# Substitutions in an antibody Fv against an ArsR family regulator

The target was an ArsR family transcriptional regulator from Gammaproteobacteria, possibly a single domain of it. Its site spanned several helices and the adjoining loops and strands, mixing lysines and arginines with polar and small hydrophobic residues.

Target sequence: MFALKGVLRADTQEKILIYLLTRESGYGSEIAAFYSVAVNPVQKQLARLESDGVVVSHLVGKVRVFQLNPRYPFLEPLKLLLKAALNAYPPALSQALLIKRTRPRQAGKPLVAARTTEE

Starting Fv: VH: QVQLVQSGAEVKKPGSSVKVSCKASGGTLSGDIVHWVRQAPGQGLEWMGIIYFGDGSAYYNQRFKGRVTITADESTSTAYMELSSLRSEDTAVYYCARQDNGDSSYADMDVWGQGTLVTVSS VL: DIVMTQTPLSLSVTPGQPASISCRSSQSLDDDGLDGFLHWYLQKPGQSPQLLIYEDSNRFSGVPDRFSGSGSGTDFTLKISRVEAEDVGVYYCMQRLQIPVTFGQGTKLEIK

Backbone model:
Amino acid sequence: MFALKGVLRADTQEKILIYLLTRESGYGSEIAAFYSVAVNPVQKQLARLESDGVVVSHLVGKVRVFQLNPRYPFLEPLKLLLKAALNAYPPALSQALLIKRTRPRQAGKPLVAARTTEE
Amino acid sequence: QVQLVQSGAEVKKPGSSVKVSCKASGGTLSGDIVHWVRQAPGQGLEWMGIIYFGDGSAYYNQRFKGRVTITADESTSTAYMELSSLRSEDTAVYYCARQDNGDSSYADMDVWGQGTLVTVSS
Amino acid sequence: DIVMTQTPLSLSVTPGQPASISCRSSQSLDDDGLDGFLHWYLQKPGQSPQLLIYEDSNRFSGVPDRFSGSGSGTDFTLKISRVEAEDVGVYYCMQRLQIPVTFGQGTKLEIK
């Protein structure tokens, strides 16, 4: 039986988990905007991570805000893995993720510029 | 129930710009995504870009190559699309459509504005 | 970009008969074993498009159960079990897996 189902299966999954580690919380479109990716894959991954007990959510106004599940049995090993991955990222990405620990960034551009050709 | 109300039809000369507005009524666009889609006469739907109301980030179809600017005013729940350097082939109906980022919806473009006809002629 | 190809482009149906519209994507609409990135819209004459089917197969609120969506990977189908006069219009598929968002060319449904 696998105990780490859903961990490191796809880039979208890693993006979500890293975002929630560094920003503490987030909702689907906010996370997608930060990484300049389509929102539907992010929402689907968030739903699956919640179903698997890795994240939890609650409503704030009309949006569903997610965070890492504090009762997830493997939370501390997961955080260590994610921190190791974060330390391997390009400095610009790591800095963009880390600059606002007390309040999520609500304005400004994602790390990847809007005018890049894709990605 | 949210409705999207767009600004009225416009007639423009080639080389000018147009700015179409899209305002939410009966609700808010806070945290939502708004798409802009156009339809030339007798043609299919063409996606122009999106804006994320949460942080104002916008992404564009590269076919428009910097001619499109999409903005939002979160305080009035209004999105804007500006198309510059207009050509006759930009004659179309321009739609806004939202993606609800709320509790119970994974539907995309579930609410559409009524459309804004922009006619580009000399 | 993901190219969405619809067939047929035009369909003429006697009322009460079934209709079937195909949508094929240039690449699989799958992400890490997740699906549900294909949506269907109807644009009735003189109207804005309206959502019919979201996430491959879910009927949107108020859509009659004679409409059904199915498919996976690169091949998707919209079926109307019994066409009614109100079903006239142009049907579009749309993928939401990647930016840019892309639509099929549209399938015009007419009553014979």

Every structure and outcome here came from computational prediction, not from an assay. Numbering is sequential along each chain. Antibody residues are marked heavy or light, and unmarked residues belong to the target. Each candidate was made from, and compared with, the best design so far, called the incumbent.

## Heavy Tyr106Phe / light Glu55His

Heavy Tyr106 lay against Gln43, and light Glu55 formed a salt bridge with Lys44. With both replaced, predicted affinity fell sharply. The candidate could not be placed reliably on the target. Losing the charge partner of Lys44 was a plausible cause, although neither substitution was tested alone.

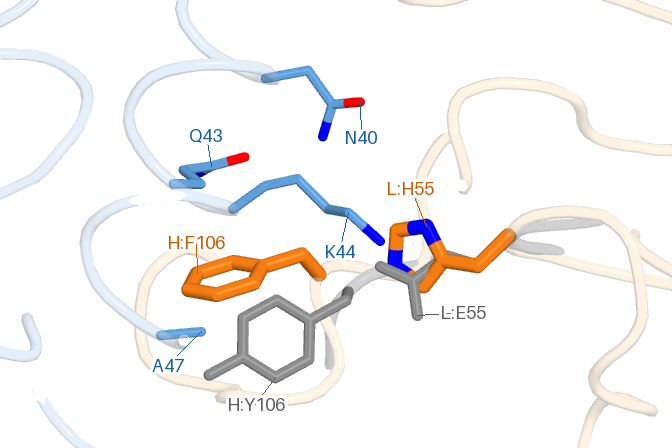
Heavy Tyr106Phe / light Glu55His, with old side chains in gray, new ones in orange, and target residues including Gln43 and Lys44 in blue. Each close-up shows one of several predicted models, with close polar atoms joined by dashes; the discussion ignores those that don't recur across predictions.

## Heavy Gly31Ile

Heavy Gly31, in CDR-H1, only grazed Ser29 and Val63. Isoleucine was predicted to weaken binding. No dependable complex emerged to explain this, though a β-branched side chain may have fitted the loop poorly.

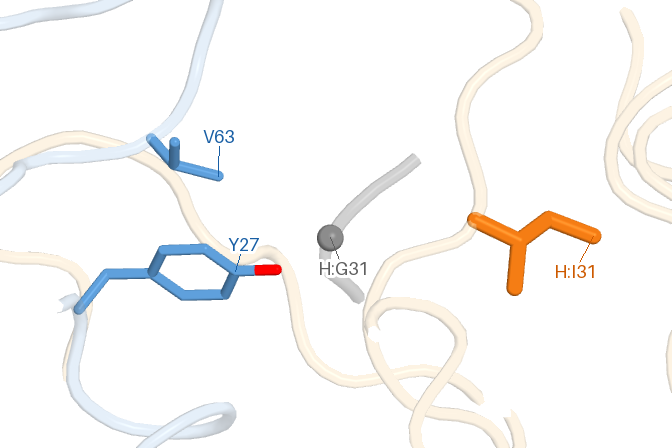
Heavy Gly31Ile laid onto the earlier design's pose, beside Tyr27 and Val63.

## Heavy Gly31Tyr

The same glycine, near Ser29 and Val63, was changed to tyrosine. Predicted affinity rose, and this candidate became the incumbent. The binding orientation shifted, and the ring rested against Tyr27 and Val63. Given the isoleucine result, a flat aromatic surface probably mattered more than bulk alone.

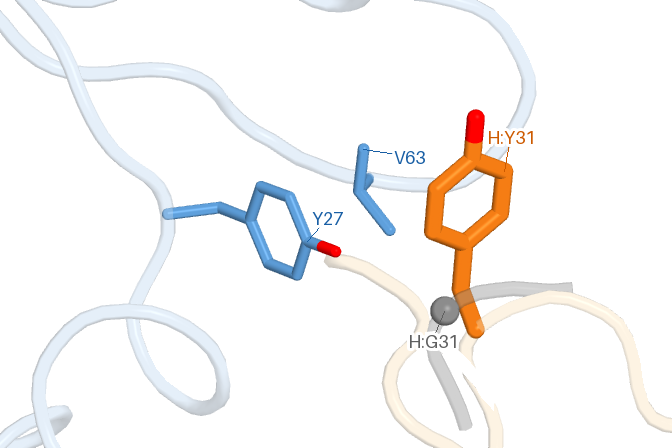
Heavy Gly31Tyr with Tyr27 and Val63.

## Heavy Asp100Tyr / heavy Asp108Gly / light Leu97Thr

In CDR-H3, heavy Asp100 formed a salt bridge with Lys62 and heavy Asp108 brushed Asn40. Light Leu97 sat at the edge of Ala38 and Pro41. The combination was predicted to be very harmful. Its placement was uncertain, but removing two acids facing a basic site may have contributed.

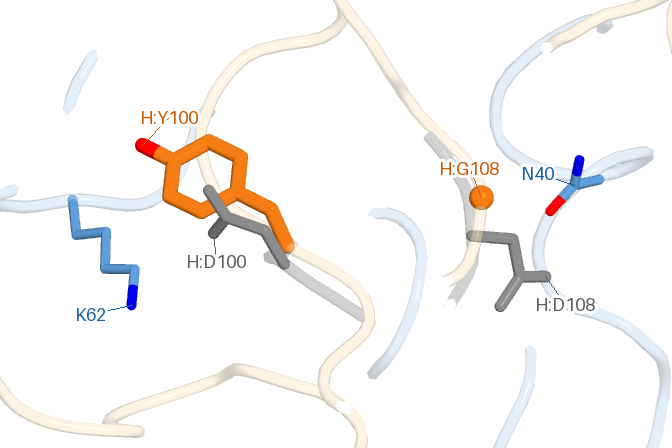
Heavy Asp100Tyr / heavy Asp108Gly with Asn40 and Lys62.

## Heavy Gly54Pro / heavy Asp55Ser / light Arg96Asn

Heavy Gly54 and heavy Asp55 made marginal contact with Tyr27 and Ala33, respectively, while light Arg96 leaned on Asn40. The substitutions were predicted to strengthen binding, and all three were carried forward.

Light Asn96 added a hydrogen bond to Asn40, whereas both heavy positions stayed peripheral. Elsewhere, the backbone of heavy Ser30 bonded to Lys62, and light Leu97 settled against Pro41. A short, neutral amide may have suited Asn40 better than arginine, but proline could also have helped by stiffening CDR-H2.

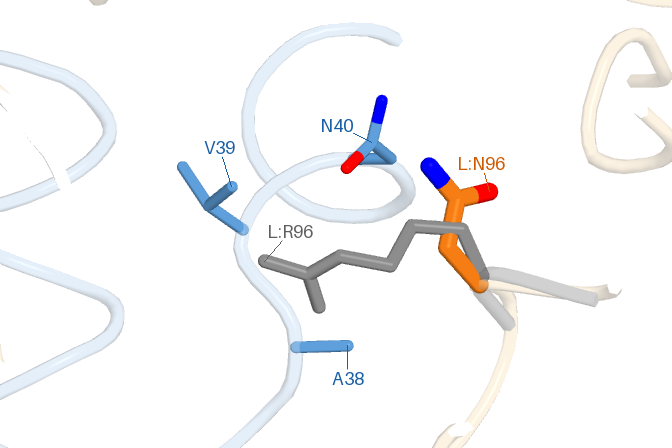
Light Arg96Asn with Ala38, Val39 and Asn40.

## Heavy Asp100Tyr / heavy Asn101Arg / light Asp32Trp

Heavy Asp100 paired with Lys62, and heavy Asn101 hydrogen-bonded to Ser29 and Gln43. Light Asp32, in CDR-L1, formed salt bridges with Arg9 and Arg48, touched Ala10 and hydrogen-bonded to Gln45. Predicted affinity dropped steeply for this candidate. The larger residues still reached the target, and the tryptophan bonded to the Arg9 backbone, but this apparently could not replace the lost salt bridges.

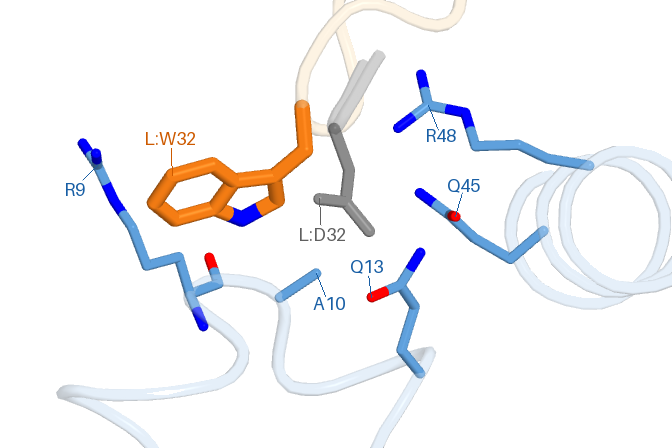
Light Asp32Trp with Arg9, Ala10, Gln45 and Arg48.

## Light Asp32Tyr

Light Asp32, the partner of Arg9 and Arg48, was next replaced alone. Tyrosine was predicted to be harmful. It lay against Arg9 and Ala10 and kept a backbone hydrogen bond to Arg48, while light Asp31 took over bonding to Gln45. The missing salt bridges were the likeliest cost.

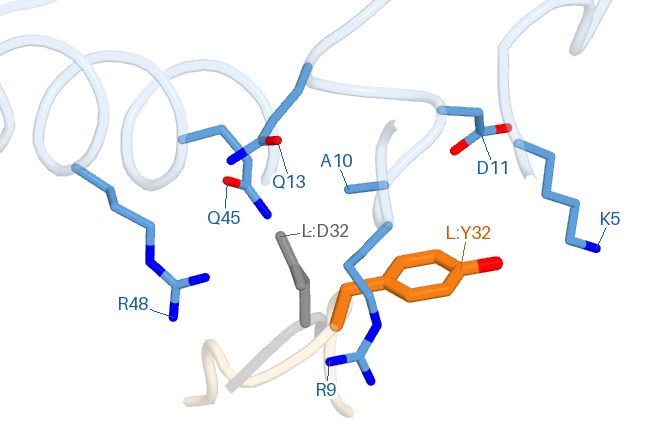
Light Asp32Tyr with Arg9, Ala10, Gln45 and Arg48.

## Heavy Asp100Glu / light Phe37Ile / light Val101Arg

Heavy Asp100 bridged to Lys62, light Phe37 covered Asn40, Pro41 and Lys44, and light Val101 had no consistent contact. Together the substitutions were predicted to weaken binding greatly. The Fv moved, neither glutamate nor isoleucine held a contact, and the arginine only skimmed the surface. Light Asp32 also lost its Arg48 salt bridge, so the damage probably extended across the interface.

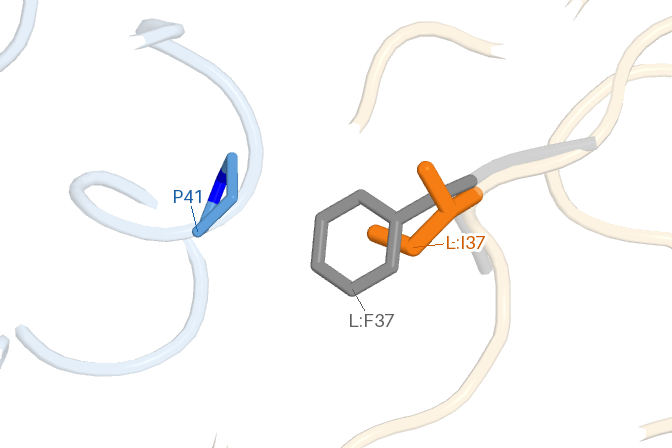
Light Phe37Ile beside Pro41, with the old binder laid onto the new pose.

## Heavy Asp32Gln / heavy Tyr59Asn / light Asp35Trp

Heavy Asp32 formed another salt bridge with Lys62. Heavy Tyr59 hydrogen-bonded to Ser36 and the Ala33 backbone, and light Asp35 made a backbone bond to Lys44. Predicted affinity was essentially unchanged, and the incumbent stayed.

In a shifted complex, the Ser36 and Lys44 bonds survived, while heavy Gln32 disengaged. Heavy Arg98 no longer sat close to Lys62, and relief of that repulsion may have offset the lost salt bridge.

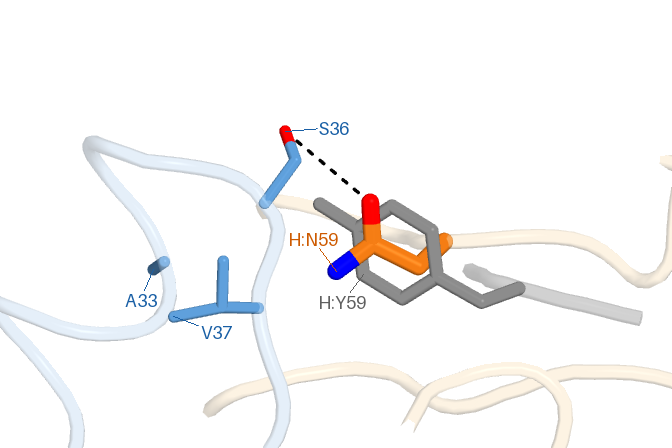
Heavy Tyr59Asn with Ala33, Ser36 and Val37.

## Light Asp32Gln / light Asp35Trp

Light Asp32 engaged Arg9 and Arg48, and light Asp35 made its backbone bond to Lys44. This pair of substitutions lowered predicted affinity. The tryptophan again preserved the backbone bond, whereas the glutamine bonded to the Ala10 backbone and formed no salt bridge. Neutralizing light position 32 was therefore the more probable cause.

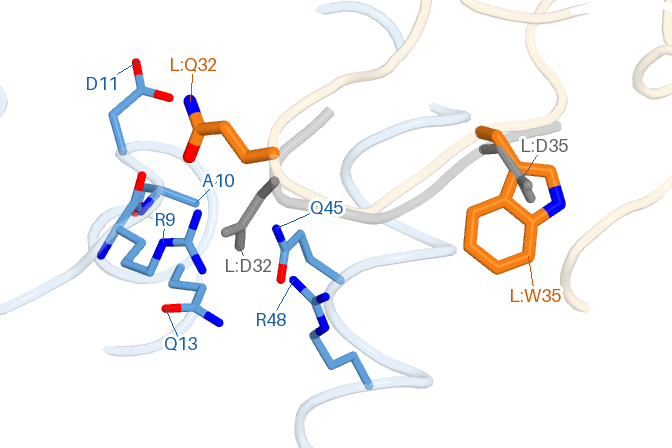
Light Asp32Gln / light Asp35Trp with Arg9, Ala10 and Arg48.

## Heavy Asn101Gly / light Asp31Glu

Heavy Asn101 hydrogen-bonded to Ser29 and Gln43, while light Asp31 scarcely reached Thr12 and Pro41. The substitutions were predicted to be helpful, and both entered the incumbent.

The longer glutamate touched Ala10 and hydrogen-bonded to Thr12, while glycine gave up the asparagine's bonds. Heavy Tyr31 gained contact with Lys62, heavy Tyr52 traded Ser29 for Ala32 and Val39, and heavy Tyr59 lost its hydrogen bonds. Extra reach in CDR-L1, extra room in CDR-H3, or both may have improved the fit.

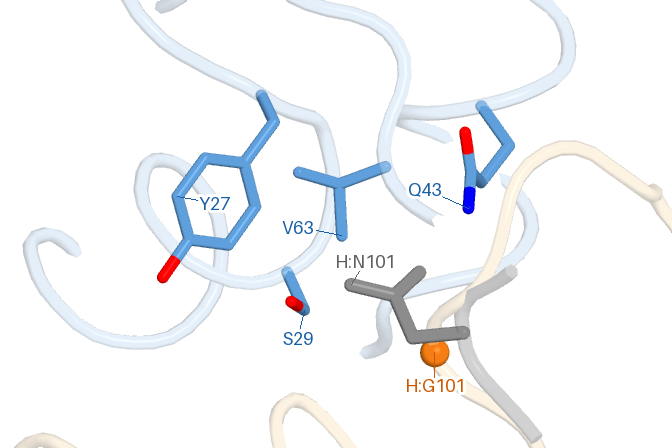
Heavy Asn101Gly with Tyr27, Ser29, Gln43 and Val63.

## Heavy Ser57Asn / heavy Gly102Ser

Heavy Ser57 lay loosely beside Ala33, and heavy Gly102 beside Gln43 and Lys62. Replacing them was predicted to be harmless but brought no gain, so neither change was kept. New hydrogen bonds formed to Ala33 and Gln43. These were perhaps cancelled by the loss of bonds from heavy Asp103 to Lys62 and from light Asn96 to Asn40.

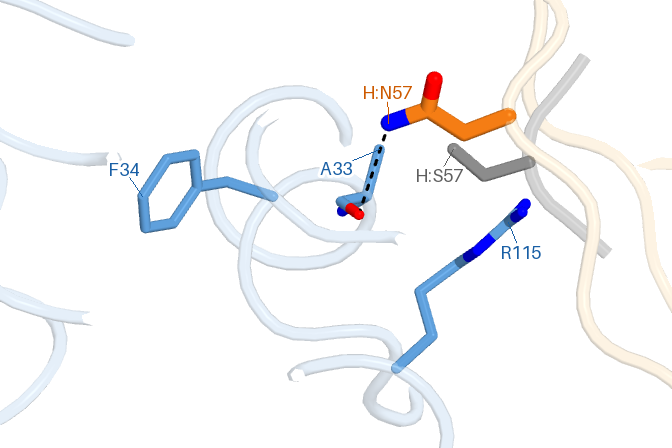
Heavy Ser57Asn with Ala33 and Phe34.

## Light Asp32Ser / light Leu34Tyr / light Leu97Trp

Light Asp32 now rested on Arg9 and formed a salt bridge with Arg48. Light Leu34 nestled among Lys44, Gln45 and Arg48, and light Leu97 met Pro41. A large fall in predicted affinity followed their replacement. Serine bonded to the Arg9 backbone but lacked the salt bridge, tyrosine lost Lys44, and tryptophan retained Pro41. The contacts suggested damage in CDR-L1, without isolating one substitution.

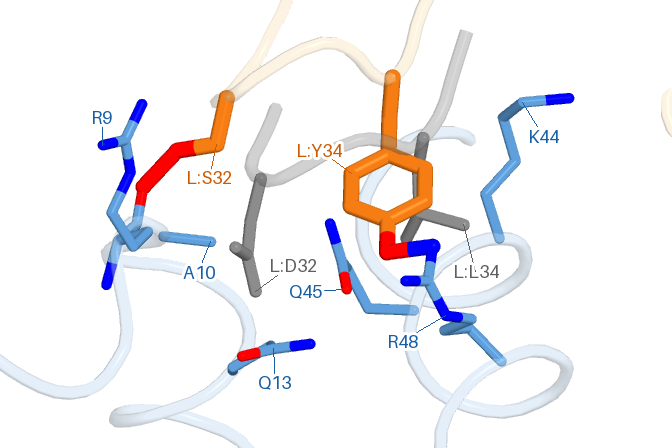
Light Asp32Ser / light Leu34Tyr with Arg9, Lys44, Gln45 and Arg48.

## Light Asp32Glu

Light Asp32, still paired with Arg48, was lengthened by one methylene group. The substitution was predicted to weaken binding. In an altered orientation, glutamate hydrogen-bonded to Asp11, Thr12 and Gln45 but made no salt bridge, and light Glu31 lost its hold on Ala10 and Thr12. Side-chain length thus seemed to matter here as well as charge.

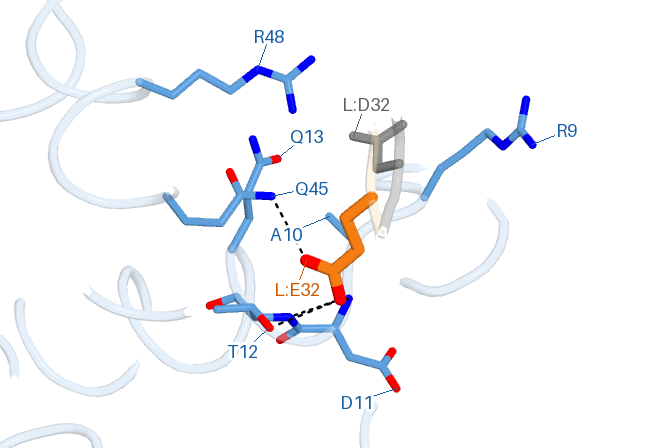
Light Asp32Glu with Asp11, Thr12, Gln45 and Arg48.

## Heavy Tyr52Leu / heavy Tyr59Arg

Heavy Tyr52 covered Ala32, Ala33 and Val39 and hydrogen-bonded to the Val37 backbone, while heavy Tyr59 merely grazed Ser36. Predicted affinity fell. Leucine met Ser29 and Ala33, and arginine bonded to the backbones of Ala32 and Val37. The Fv shifted, and light Asp32 lost its Arg48 salt bridge. The ring of heavy Tyr52 may have helped seat the antibody, although it was not tested separately.

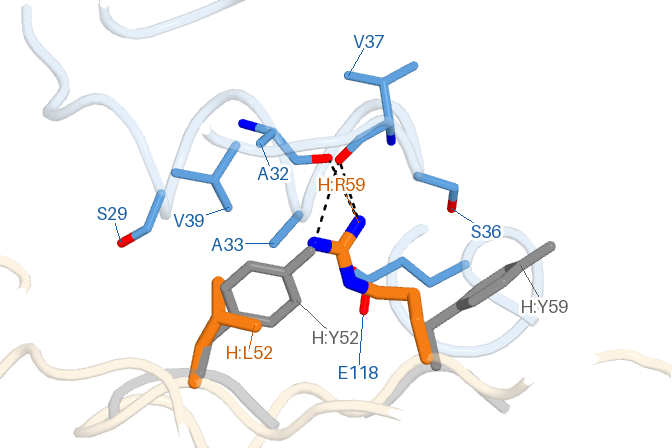
Heavy Tyr52Leu / heavy Tyr59Arg with Ala32, Ala33, Val37 and Val39, the old binder laid onto the new pose.

## The final design and what the predictions favored

The best design carried heavy Gly31Tyr/Gly54Pro/Asp55Ser/Asn101Gly and light Asp31Glu/Arg96Asn. Its predicted affinity was far above that of the starting Fv, and its interface was modelled with confidence.

Final Fv: VH: QVQLVQSGAEVKKPGSSVKVSCKASGGTLSYDIVHWVRQAPGQGLEWMGIIYFPSGSAYYNQRFKGRVTITADESTSTAYMELSSLRSEDTAVYYCARQDGGDSSYADMDVWGQGTLVTVSS VL: DIVMTQTPLSLSVTPGQPASISCRSSQSLDEDGLDGFLHWYLQKPGQSPQLLIYEDSNRFSGVPDRFSGSGSGTDFTLKISRVEAEDVGVYYCMQNLQIPVTFGQGTKLEIK

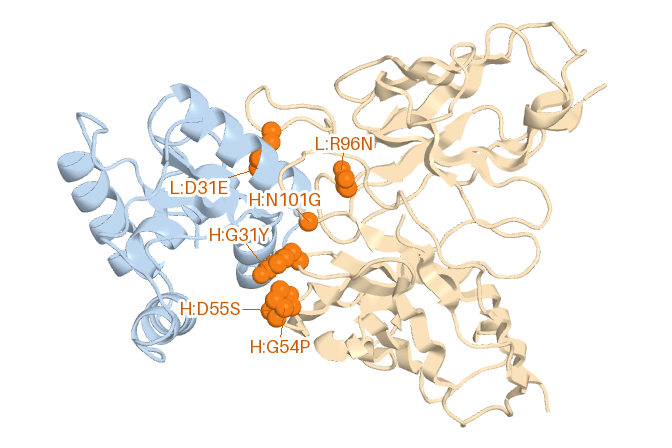
The final complex, with the target in pale blue, the binder in pale orange and side chains that differ from the start as orange spheres.

The predictions favored well-placed acids facing the target's basic residues. The clearest case was aspartate at light 32, opposite Arg48. The final interface also paired light Glu55 with Lys44, heavy Asp100 with Lys62 and heavy Asp103 with Arg64, though none was tested alone. Heavy Asp32 appeared more dispensable.

Aromatic rings were favored over the small hydrophobic patches: tyrosine at heavy 31 against Tyr27 and Val63 and, less certainly, heavy Tyr52 and light Phe37. Combined substitutions also supported leucine at light 34, glycine at heavy 101, and hydrogen-bonding partners for Thr12 and Asn40 in light Glu31 and light Asn96.

The predictions disfavored isoleucine at heavy 31 and every candidate that replaced light Asp32 or heavy Asp100, even with glutamate. New hydrogen bonds or added bulk brought no predicted benefit when they came at the cost of those salt bridges.